Scientist: The target is a bacterial DUF1858 domain-containing protein, or possibly one domain of it: MRERITLDINLKELLEKYPETKEILWDYGLGKLEEEDLLDIVADKLTLKGFFRLMELDEEDQGKLWMEIQNLIRELEDSSWKEKN

The starting binder is a nanobody, numbered sequentially along its chain rather than by an antibody scheme: DVQLVESGGGLVHPGGSLRLSCAASGRSVSRDNMGWFRQAPGKDREFVAAILQFVGYTYYADSVQGRFTISRDNDKNSVYLQMNSLKPEDTAVYYCAANHLLRRPDRPESIDYWGRGTQVTVSS

Computed backbone of the complex, before any changes:
């Protein structure tokens, strides 16, 4: 069974477990939080959905980013599965 | 475009309590990061308490942790500082501060708006 995430995943957990998601989110506000030294404070206090709300992303952008994140995770987990087996 | 007005300061005995209010006007501050700073005579202005309003997270300087509580009332466009177990060392002018939600509320250089201050004096 592949590990599943939801929009309720803690943002800090998402970024630590899948660092490549940082690039996906960078231009949608994550970069601003990092540049202001605020990311370390707020990441543990936000879900991914909460981050989308903080940045006031519309439904189209939320759906696009969510799909990109899920595709990335699927690709990474497929690679990890092959190494274990 | 935000004006901040503090109230509730005064003279109290050690061990007493005060509640400071900060009323904002000009626009809603419900998405702003808000905080309290204080400045004692002859000292630099120092961080006291902050609220990251969007995430509902509060934190405090070590010297006031457990004694002070920051809170908010978005309907009144206001934040508060409940100060309990007051000590002479808490004597200072207390300033309300506000900054954009993407800026830190605990560094003076990150503050966009300052209140005028309210005096708190803790003395026997």
């Amino acid at each position: 069974m592949r590990e599943r995430i939801t929009l309720d995943i803690n943002l800090k957990e998402l970024l630590e477990k899948y660092p490549e998601t940082k690039e996906i989110l960078w231009d949608y506000g994550l970069g601003k939080l990092e540049e202001e030294d605020l990311l370390d404070i707020v990441a543990d206090k936000l879900t991914l959905k909460g981050f989308f709300r903080l940045m006031e992303l519309d439904e189209e952008d939320q759906g696009k980013l969510w799909m990109e994140i899920q595709n990335l995770i699927r690709e990474l987990e497929d690679s990890s599965w092959k190494e274990k087996n | 475009d935000v004006q901040l007005v503090e109230s509730g300061g005064g003279l109290v005995h050690p061990g007493g309590s005060l509640r400071l209010s900060c009323a904002a006007s000009g626009r809603s501050v419900s998405r702003d990061n808000m905080g309290w700073f204080r400045q004692a005579p002859g000292k630099d202005r120092e961080f006291v308490a902050a609220i990251l309003q969007f995430v509902g997270y509060t934190y405090y300087a070590d010297s006031v942790q457990g004694r002070f509580t920051i809170s908010r009332d978005n309907d009144k466009n206001s934040v508060y500082l409940q100060m309990n177990s007051l000590k002479p060392e808490d004597t200072a002018v207390y300033y309300c501060a506000a900054n954009h939600l993407l800026r830190r509320p605990d560094r003076p250089e990150s503050i966009d708006y300052w209140g005028r201050g309210t005096q708190v004096t803790v003395s026997s």

Where do they meet?

Colleague: On a largely helical surface, where target L33, L38, I41, L46, L54 and M55 lie among charged residues. The binder's CDR1 reaches target E56, CDR2 covers K45, L46, R53 and L54, and CDR3 touches K32, L33, D37, L38, L54 and M55. These structures and all the outcomes are model predictions, so experiments might show something different.

Scientist: Each design mutates the binder and is compared with its parent, the best so far. Is L102H, in CDR3, favourable for binding?

Colleague: No, it is predicted to be unfavourable. Leucine packs against target K32, L33 and M55, while histidine keeps only K32. A polar ring probably suits this hydrophobic patch less well.

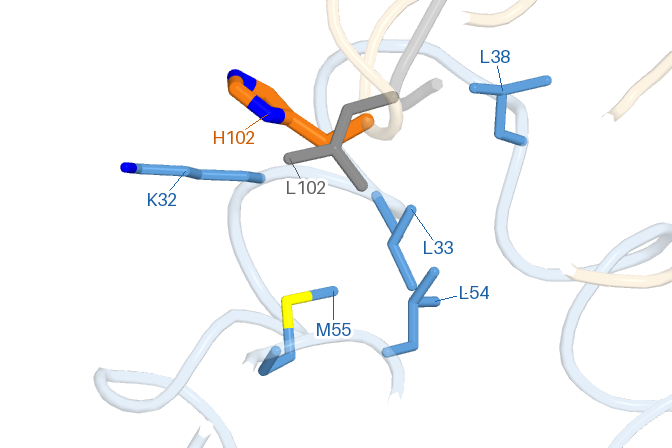
L102H beside target K32, L33 and M55, with the old side chain gray, the new one orange and target residues blue. In every panel, a dashed line is a polar contact in that particular model; some don't hold up in repeat predictions, and the text doesn't count them.

Scientist: Does the design with N33I, Y57E and R103S bind less well than the parent?

Colleague: Yes, far less well in the prediction, with no reliable bound structure. In the parent, Y57 of CDR2 rests on target K45, while N33 in CDR1 grazes target L38 and R103 in CDR3 grazes E36 and L38. Losing the aromatic ring may matter, but the three effects cannot be separated.

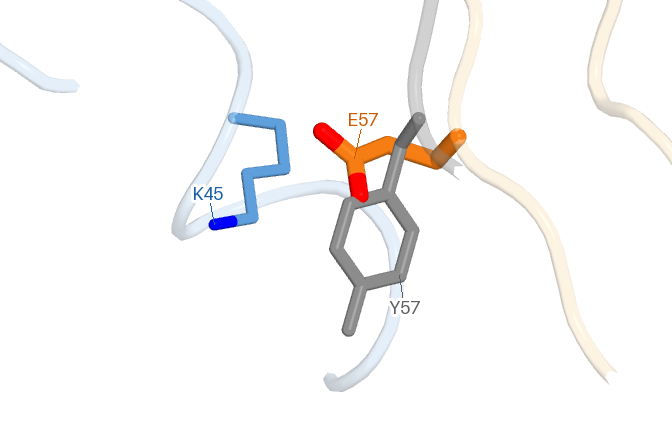
Y57E beside target K45.

Scientist: Will the target be bound less tightly after L101D and R104M, both in CDR3?

Colleague: Yes, much less tightly, the model suggests, and the placement becomes uncertain. Aspartate puts a charge where L101 meets hydrophobic target L54. Methionine lacks the polar tip of R104, which hydrogen-bonds to the backbone of target D37. Either could be costly.

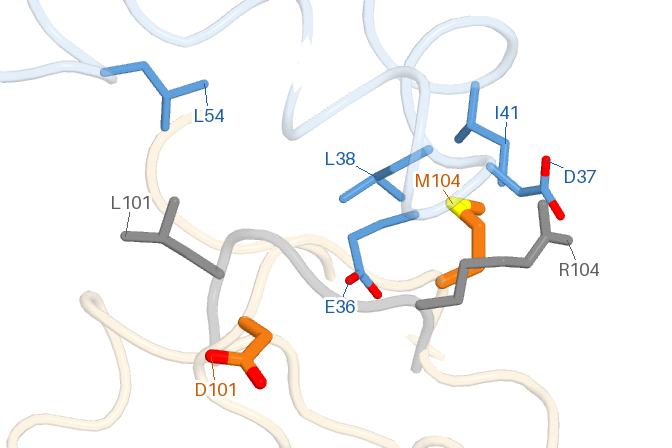
L101D and R104M laid onto the parent's pose, near target D37, L38 and L54.

Scientist: Do Y57F and R104L make a better or a worse binder?

Colleague: A far worse predicted binder, without a trustworthy pose. Phenylalanine keeps the ring that lies against target K45, dropping only the hydroxyl. Leucine has no side-chain donor for the backbone of target D37, so I suspect position 104, though neither mutation is isolated.

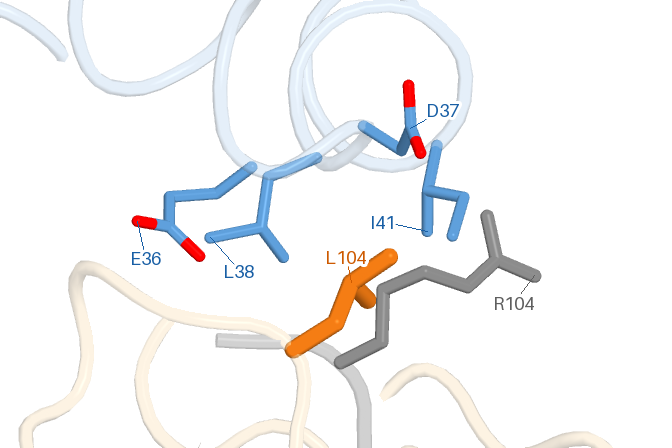
R104L near target E36, D37 and L38.

Scientist: Is Y57W with L102I a favourable change?

Colleague: No, it is computed to be unfavourable. Tryptophan keeps target K45 and adds I41, while isoleucine keeps target K32, L33 and M55 and adds L54. Binder L52 and F54 also gain target L38 and G50, respectively. The extra packing does not explain the decline.

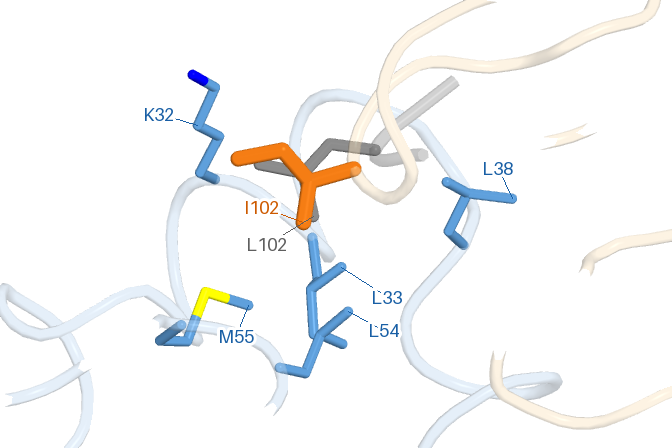
L102I near target K32, L33, L54 and M55.

Scientist: Does the design with R104N and P108I bind less well?

Colleague: No, it is predicted to bind better, and becomes the parent. Position 104 leaves target D37 and L38 for E36, where asparagine packs and makes hydrogen bonds involving both residues' backbones. Binder L52, in CDR2, gains target L38 and I41. The shorter polar residue may seat CDR3 better. Position 108 has no steady contact before or after, but replacing proline could also reshape that loop.

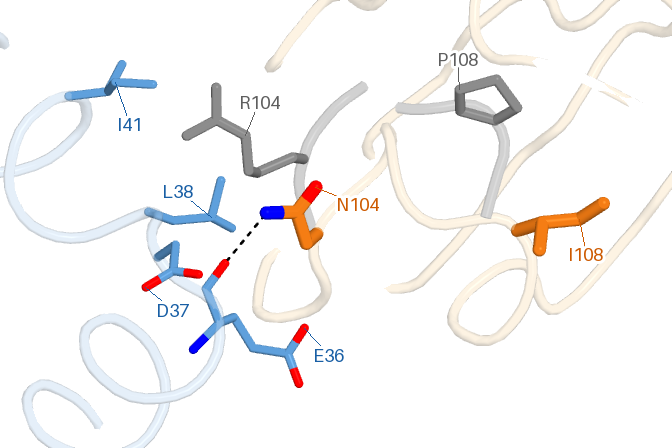
R104N and P108I, with target E36, D37, L38 and I41.

Scientist: Will binding be less tight after R31Q, in CDR1?

Colleague: Yes, the prediction is looser binding. Arginine forms a salt bridge with target E56 and a hydrogen bond to the backbone of target L54. Shorter, neutral glutamine holds neither. Other contacts shift both ways, including binder L52 losing target L38 and I41, but the missing charge pair is the likeliest cause.

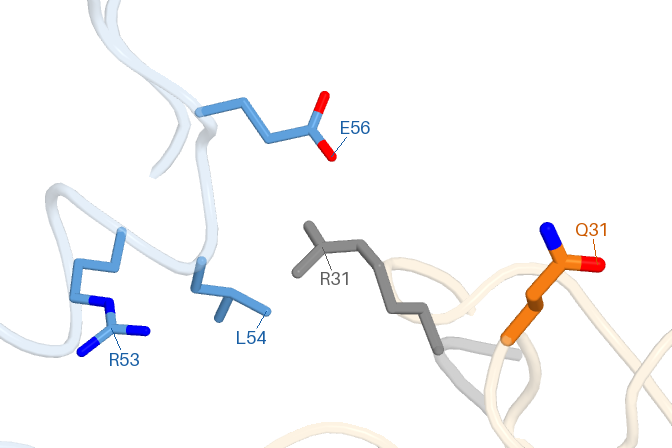
R31Q near target R53, L54 and E56.

Scientist: Do L52F, L102G and N104S together improve or worsen the binder?

Colleague: They worsen it greatly in the model, which cannot place it confidently. Glycine removes the side chain covering target K32, L33 and M55. Phenylalanine might crowd target L38 and I41, and serine might alter the fit at E36. Their shares are unknown.

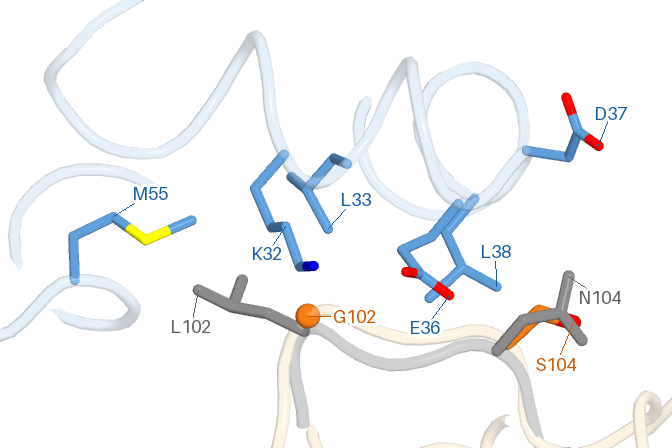
L102G and N104S laid onto the parent's pose, near target K32, L33, E36 and M55.

Scientist: Is F54L, in CDR2, favourable?

Colleague: No, unfavourable by prediction. The binder's phenylalanine spans target L46, R53 and L54, whereas leucine touches only target L54. Being hydrophobic seems insufficient here without the breadth of the ring.

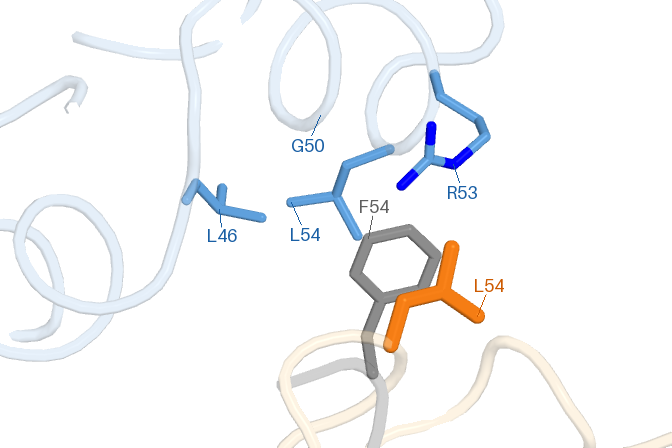
Binder mutation F54L near target L46, G50, R53 and L54.

Scientist: Does the L101P design bind less well than the parent?

Colleague: No, it is expected to bind better, so it is the new parent. Leucine packs on target L54, while proline only brushes that residue and L38. However, binder L102 trades target K32 for L54, and N104 gains target L38. Proline restricts the backbone and may hold CDR3 in a shape that suits its neighbours.

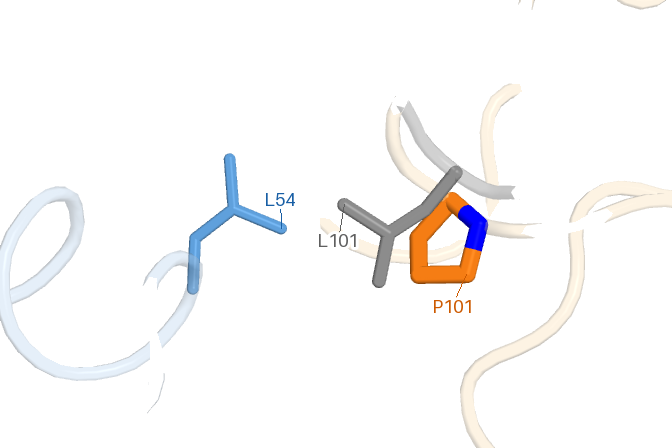
L101P beside target L54.

Scientist: Will the target be held less tightly after F54N and N104P?

Colleague: Yes, far less tightly in the calculation, with no dependable pose. Asparagine gives up the ring lying across target L46, R53 and L54. Proline has neither a backbone NH nor a polar side chain to offer target E36. Both are plausible losses.

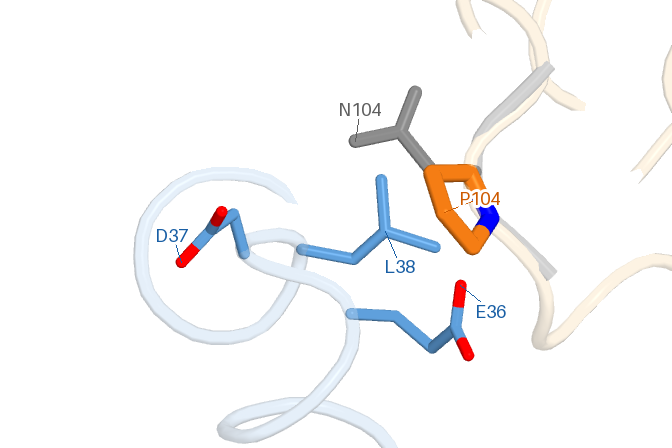
N104P laid onto the parent's pose, near target E36, D37 and L38.

Scientist: Do N104Y and S110N give a better or a worse binder?

Colleague: A much worse one, as modelled, and its position is uncertain. Tyrosine may be awkward where compact N104 fits against target E36 and L38. S110, also in CDR3, only skims target E36, but its mutation could contribute.

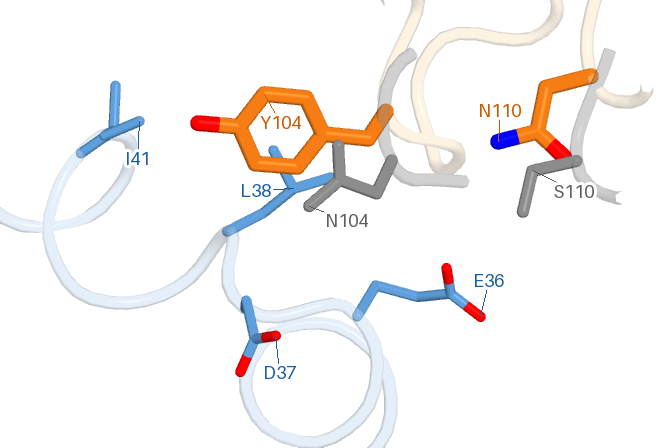
N104Y and S110N, with target E36, D37 and L38.

Scientist: Is the CDR3 combination L102I, P105I and D112E favourable?

Colleague: Yes, it is predicted to be favourable and is carried forward. The parent's L102 packs on target L54 and M55, and isoleucine adds K32 and L33. Binder P101 now packs on target L54, though L52 and N104 lose target L38. Neither I105 nor E112 makes steady contact. Isoleucine's branching may fit this loop well, but L102I also appears in the weaker Y57W design, so it cannot take sole credit.

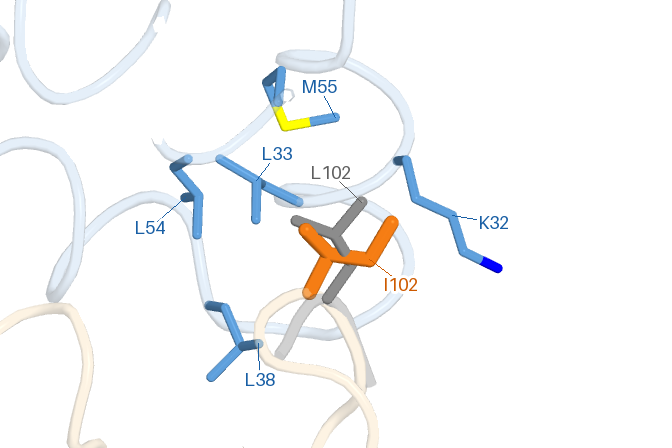
L102I among target K32, L33, L54 and M55.

Scientist: Does the design with R31T, I102L and R107Y bind less well?

Colleague: Yes, far less well, according to the prediction. Threonine loses R31's hold on target L54 and E56, and leucine gives up target K32 and L33. In CDR3, R107 has a salt bridge to target D37, which tyrosine replaces with a hydrogen bond and packing. Losing two charge pairs probably adds to the cost of reduced packing at 102.

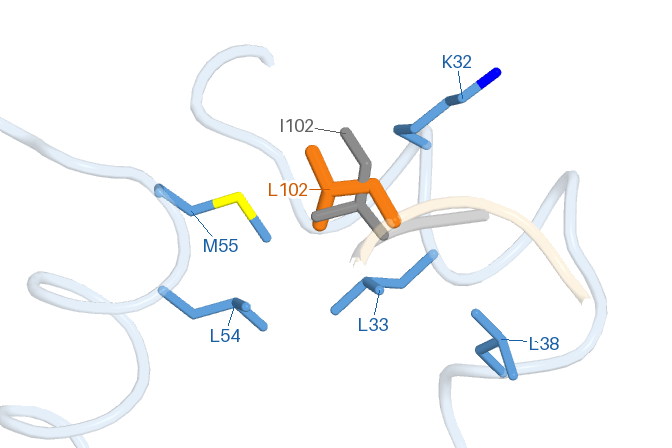
I102L near target K32, L33, L54 and M55.

Scientist: Will binding be less tight after R107W alone?

Colleague: Yes, predicted binding drops sharply, and no convincing pose emerges. Tryptophan is bulky and cannot form the salt bridge to target D37. With target E35 and E36 adjacent, this acidic stretch appears to favour a positive partner.

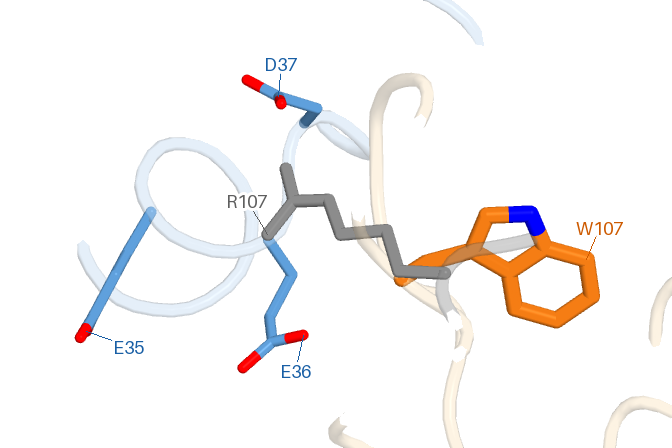
R107W laid onto the parent's pose, near target E35, E36 and D37.

Scientist: Do R31T, I102L and N104R make the binder better or worse?

Colleague: Far worse, in the model. This time leucine retains all of isoleucine's partners, and R104 keeps a backbone hydrogen bond to target E36 while reaching D37 and L38. Binder V55 gains target V42, and L52 loses target I41. The clearest loss is again R31's grip on target E56 and L54, which fits the R31Q result, although the other mutations may contribute.

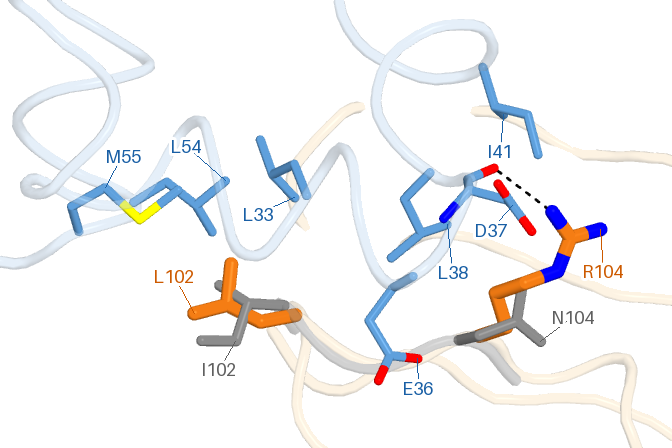
I102L and N104R near target L33, E36, D37, L38 and M55.

Scientist: Is L52M a favourable change?

Colleague: It is predicted to be about neutral, so the parent stays. Leucine packs on target I41, and flexible methionine reaches L38 as well. Both seem to suit this hydrophobic spot, with no evident benefit from the added contact.

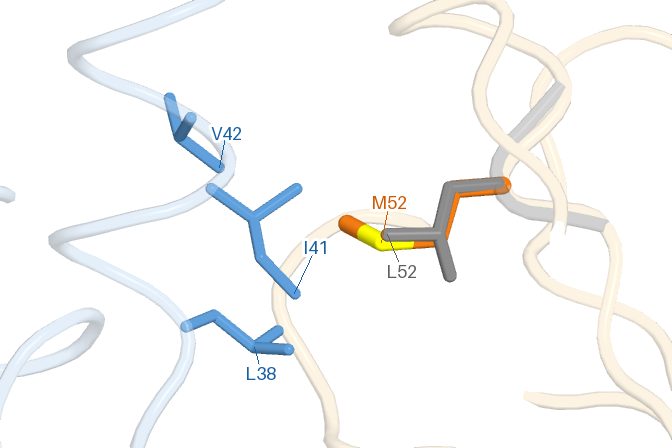
L52M near target L38, I41 and V42.

Scientist: Does the design with R31D and I102Y bind less well?

Colleague: Yes, much less well by computation, with no secure placement. Aspartate would bring a negative charge toward target E56, replacing attraction with repulsion. Tyrosine may be too large for isoleucine's place among target K32, L33, L54 and M55. Either could account for it.

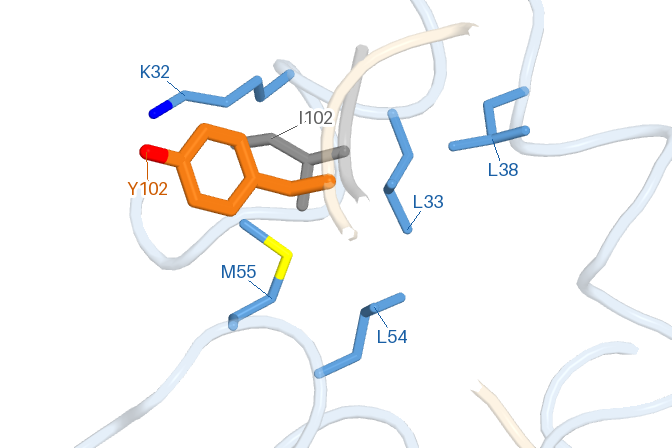
I102Y near target K32, L33, L54 and M55.

Scientist: Will the target be bound less tightly after N33K and Y59S?

Colleague: Yes, far less tightly as predicted, and the pose is unresolved. Binder N33 only grazes target L38, and Y59 in CDR2 only grazes target I41, so contacts explain little. Lysine might be unwelcome beside a hydrophobic residue, or the tyrosine might support the binder's own structure.

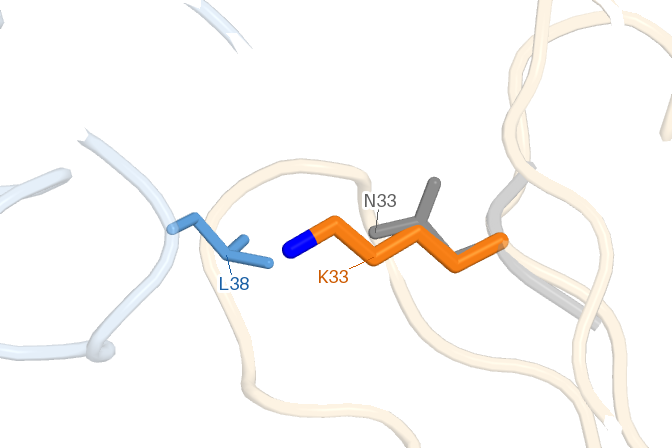
N33K laid onto the parent's pose, near target L38.

Scientist: Which design is best overall?

Colleague: The one carrying L101P, L102I, R104N, P105I, P108I and D112E, all in CDR3. It is predicted to bind far better than the start, with a confidently modelled interface. Its sequence is: DVQLVESGGGLVHPGGSLRLSCAASGRSVSRDNMGWFRQAPGKDREFVAAILQFVGYTYYADSVQGRFTISRDNDKNSVYLQMNSLKPEDTAVYYCAANHPIRNIDRIESIEYWGRGTQVTVSS

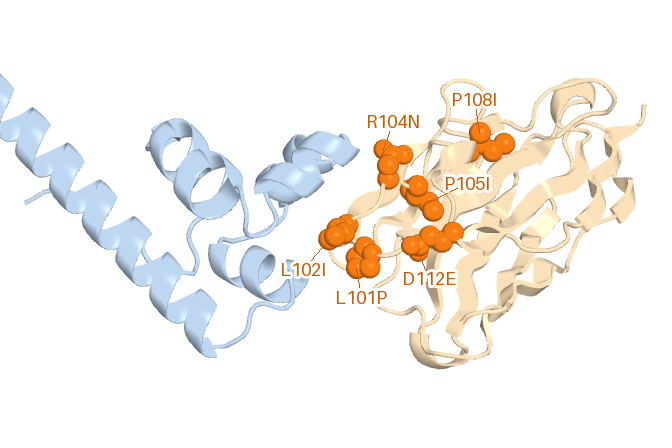
The final complex, with the target pale blue, the binder pale orange and side chains that differ from the start as orange spheres.

Scientist: What does this target want from a binder?

Colleague: The predictions favour hydrophobic packing flanked by arginines that meet the target's acidic residues. Binder R31 pairs with target E56, and R107 with D37. R103 pairs with target E36, though it also lies near positively charged K32.

For packing, they favour aromatic F54 across target L46, R53 and L54, and an aliphatic residue such as isoleucine at 102 against target K32, L33, L54 and M55. Binder V55 and Y57 cover target K45, and leucine or methionine at 52 suits target I41. Proline at 101 and asparagine at 104, beside target E36, appear to help seat CDR3, although the evidence for asparagine comes from combined mutations.

The predictions argue against removing the charge at 31 or 107, shrinking the ring at 54, or putting histidine at 102. More tentatively, avoid glycine or tyrosine at 102 and hydrophobic residues at 104. Extra contacts alone do not ensure better predicted binding.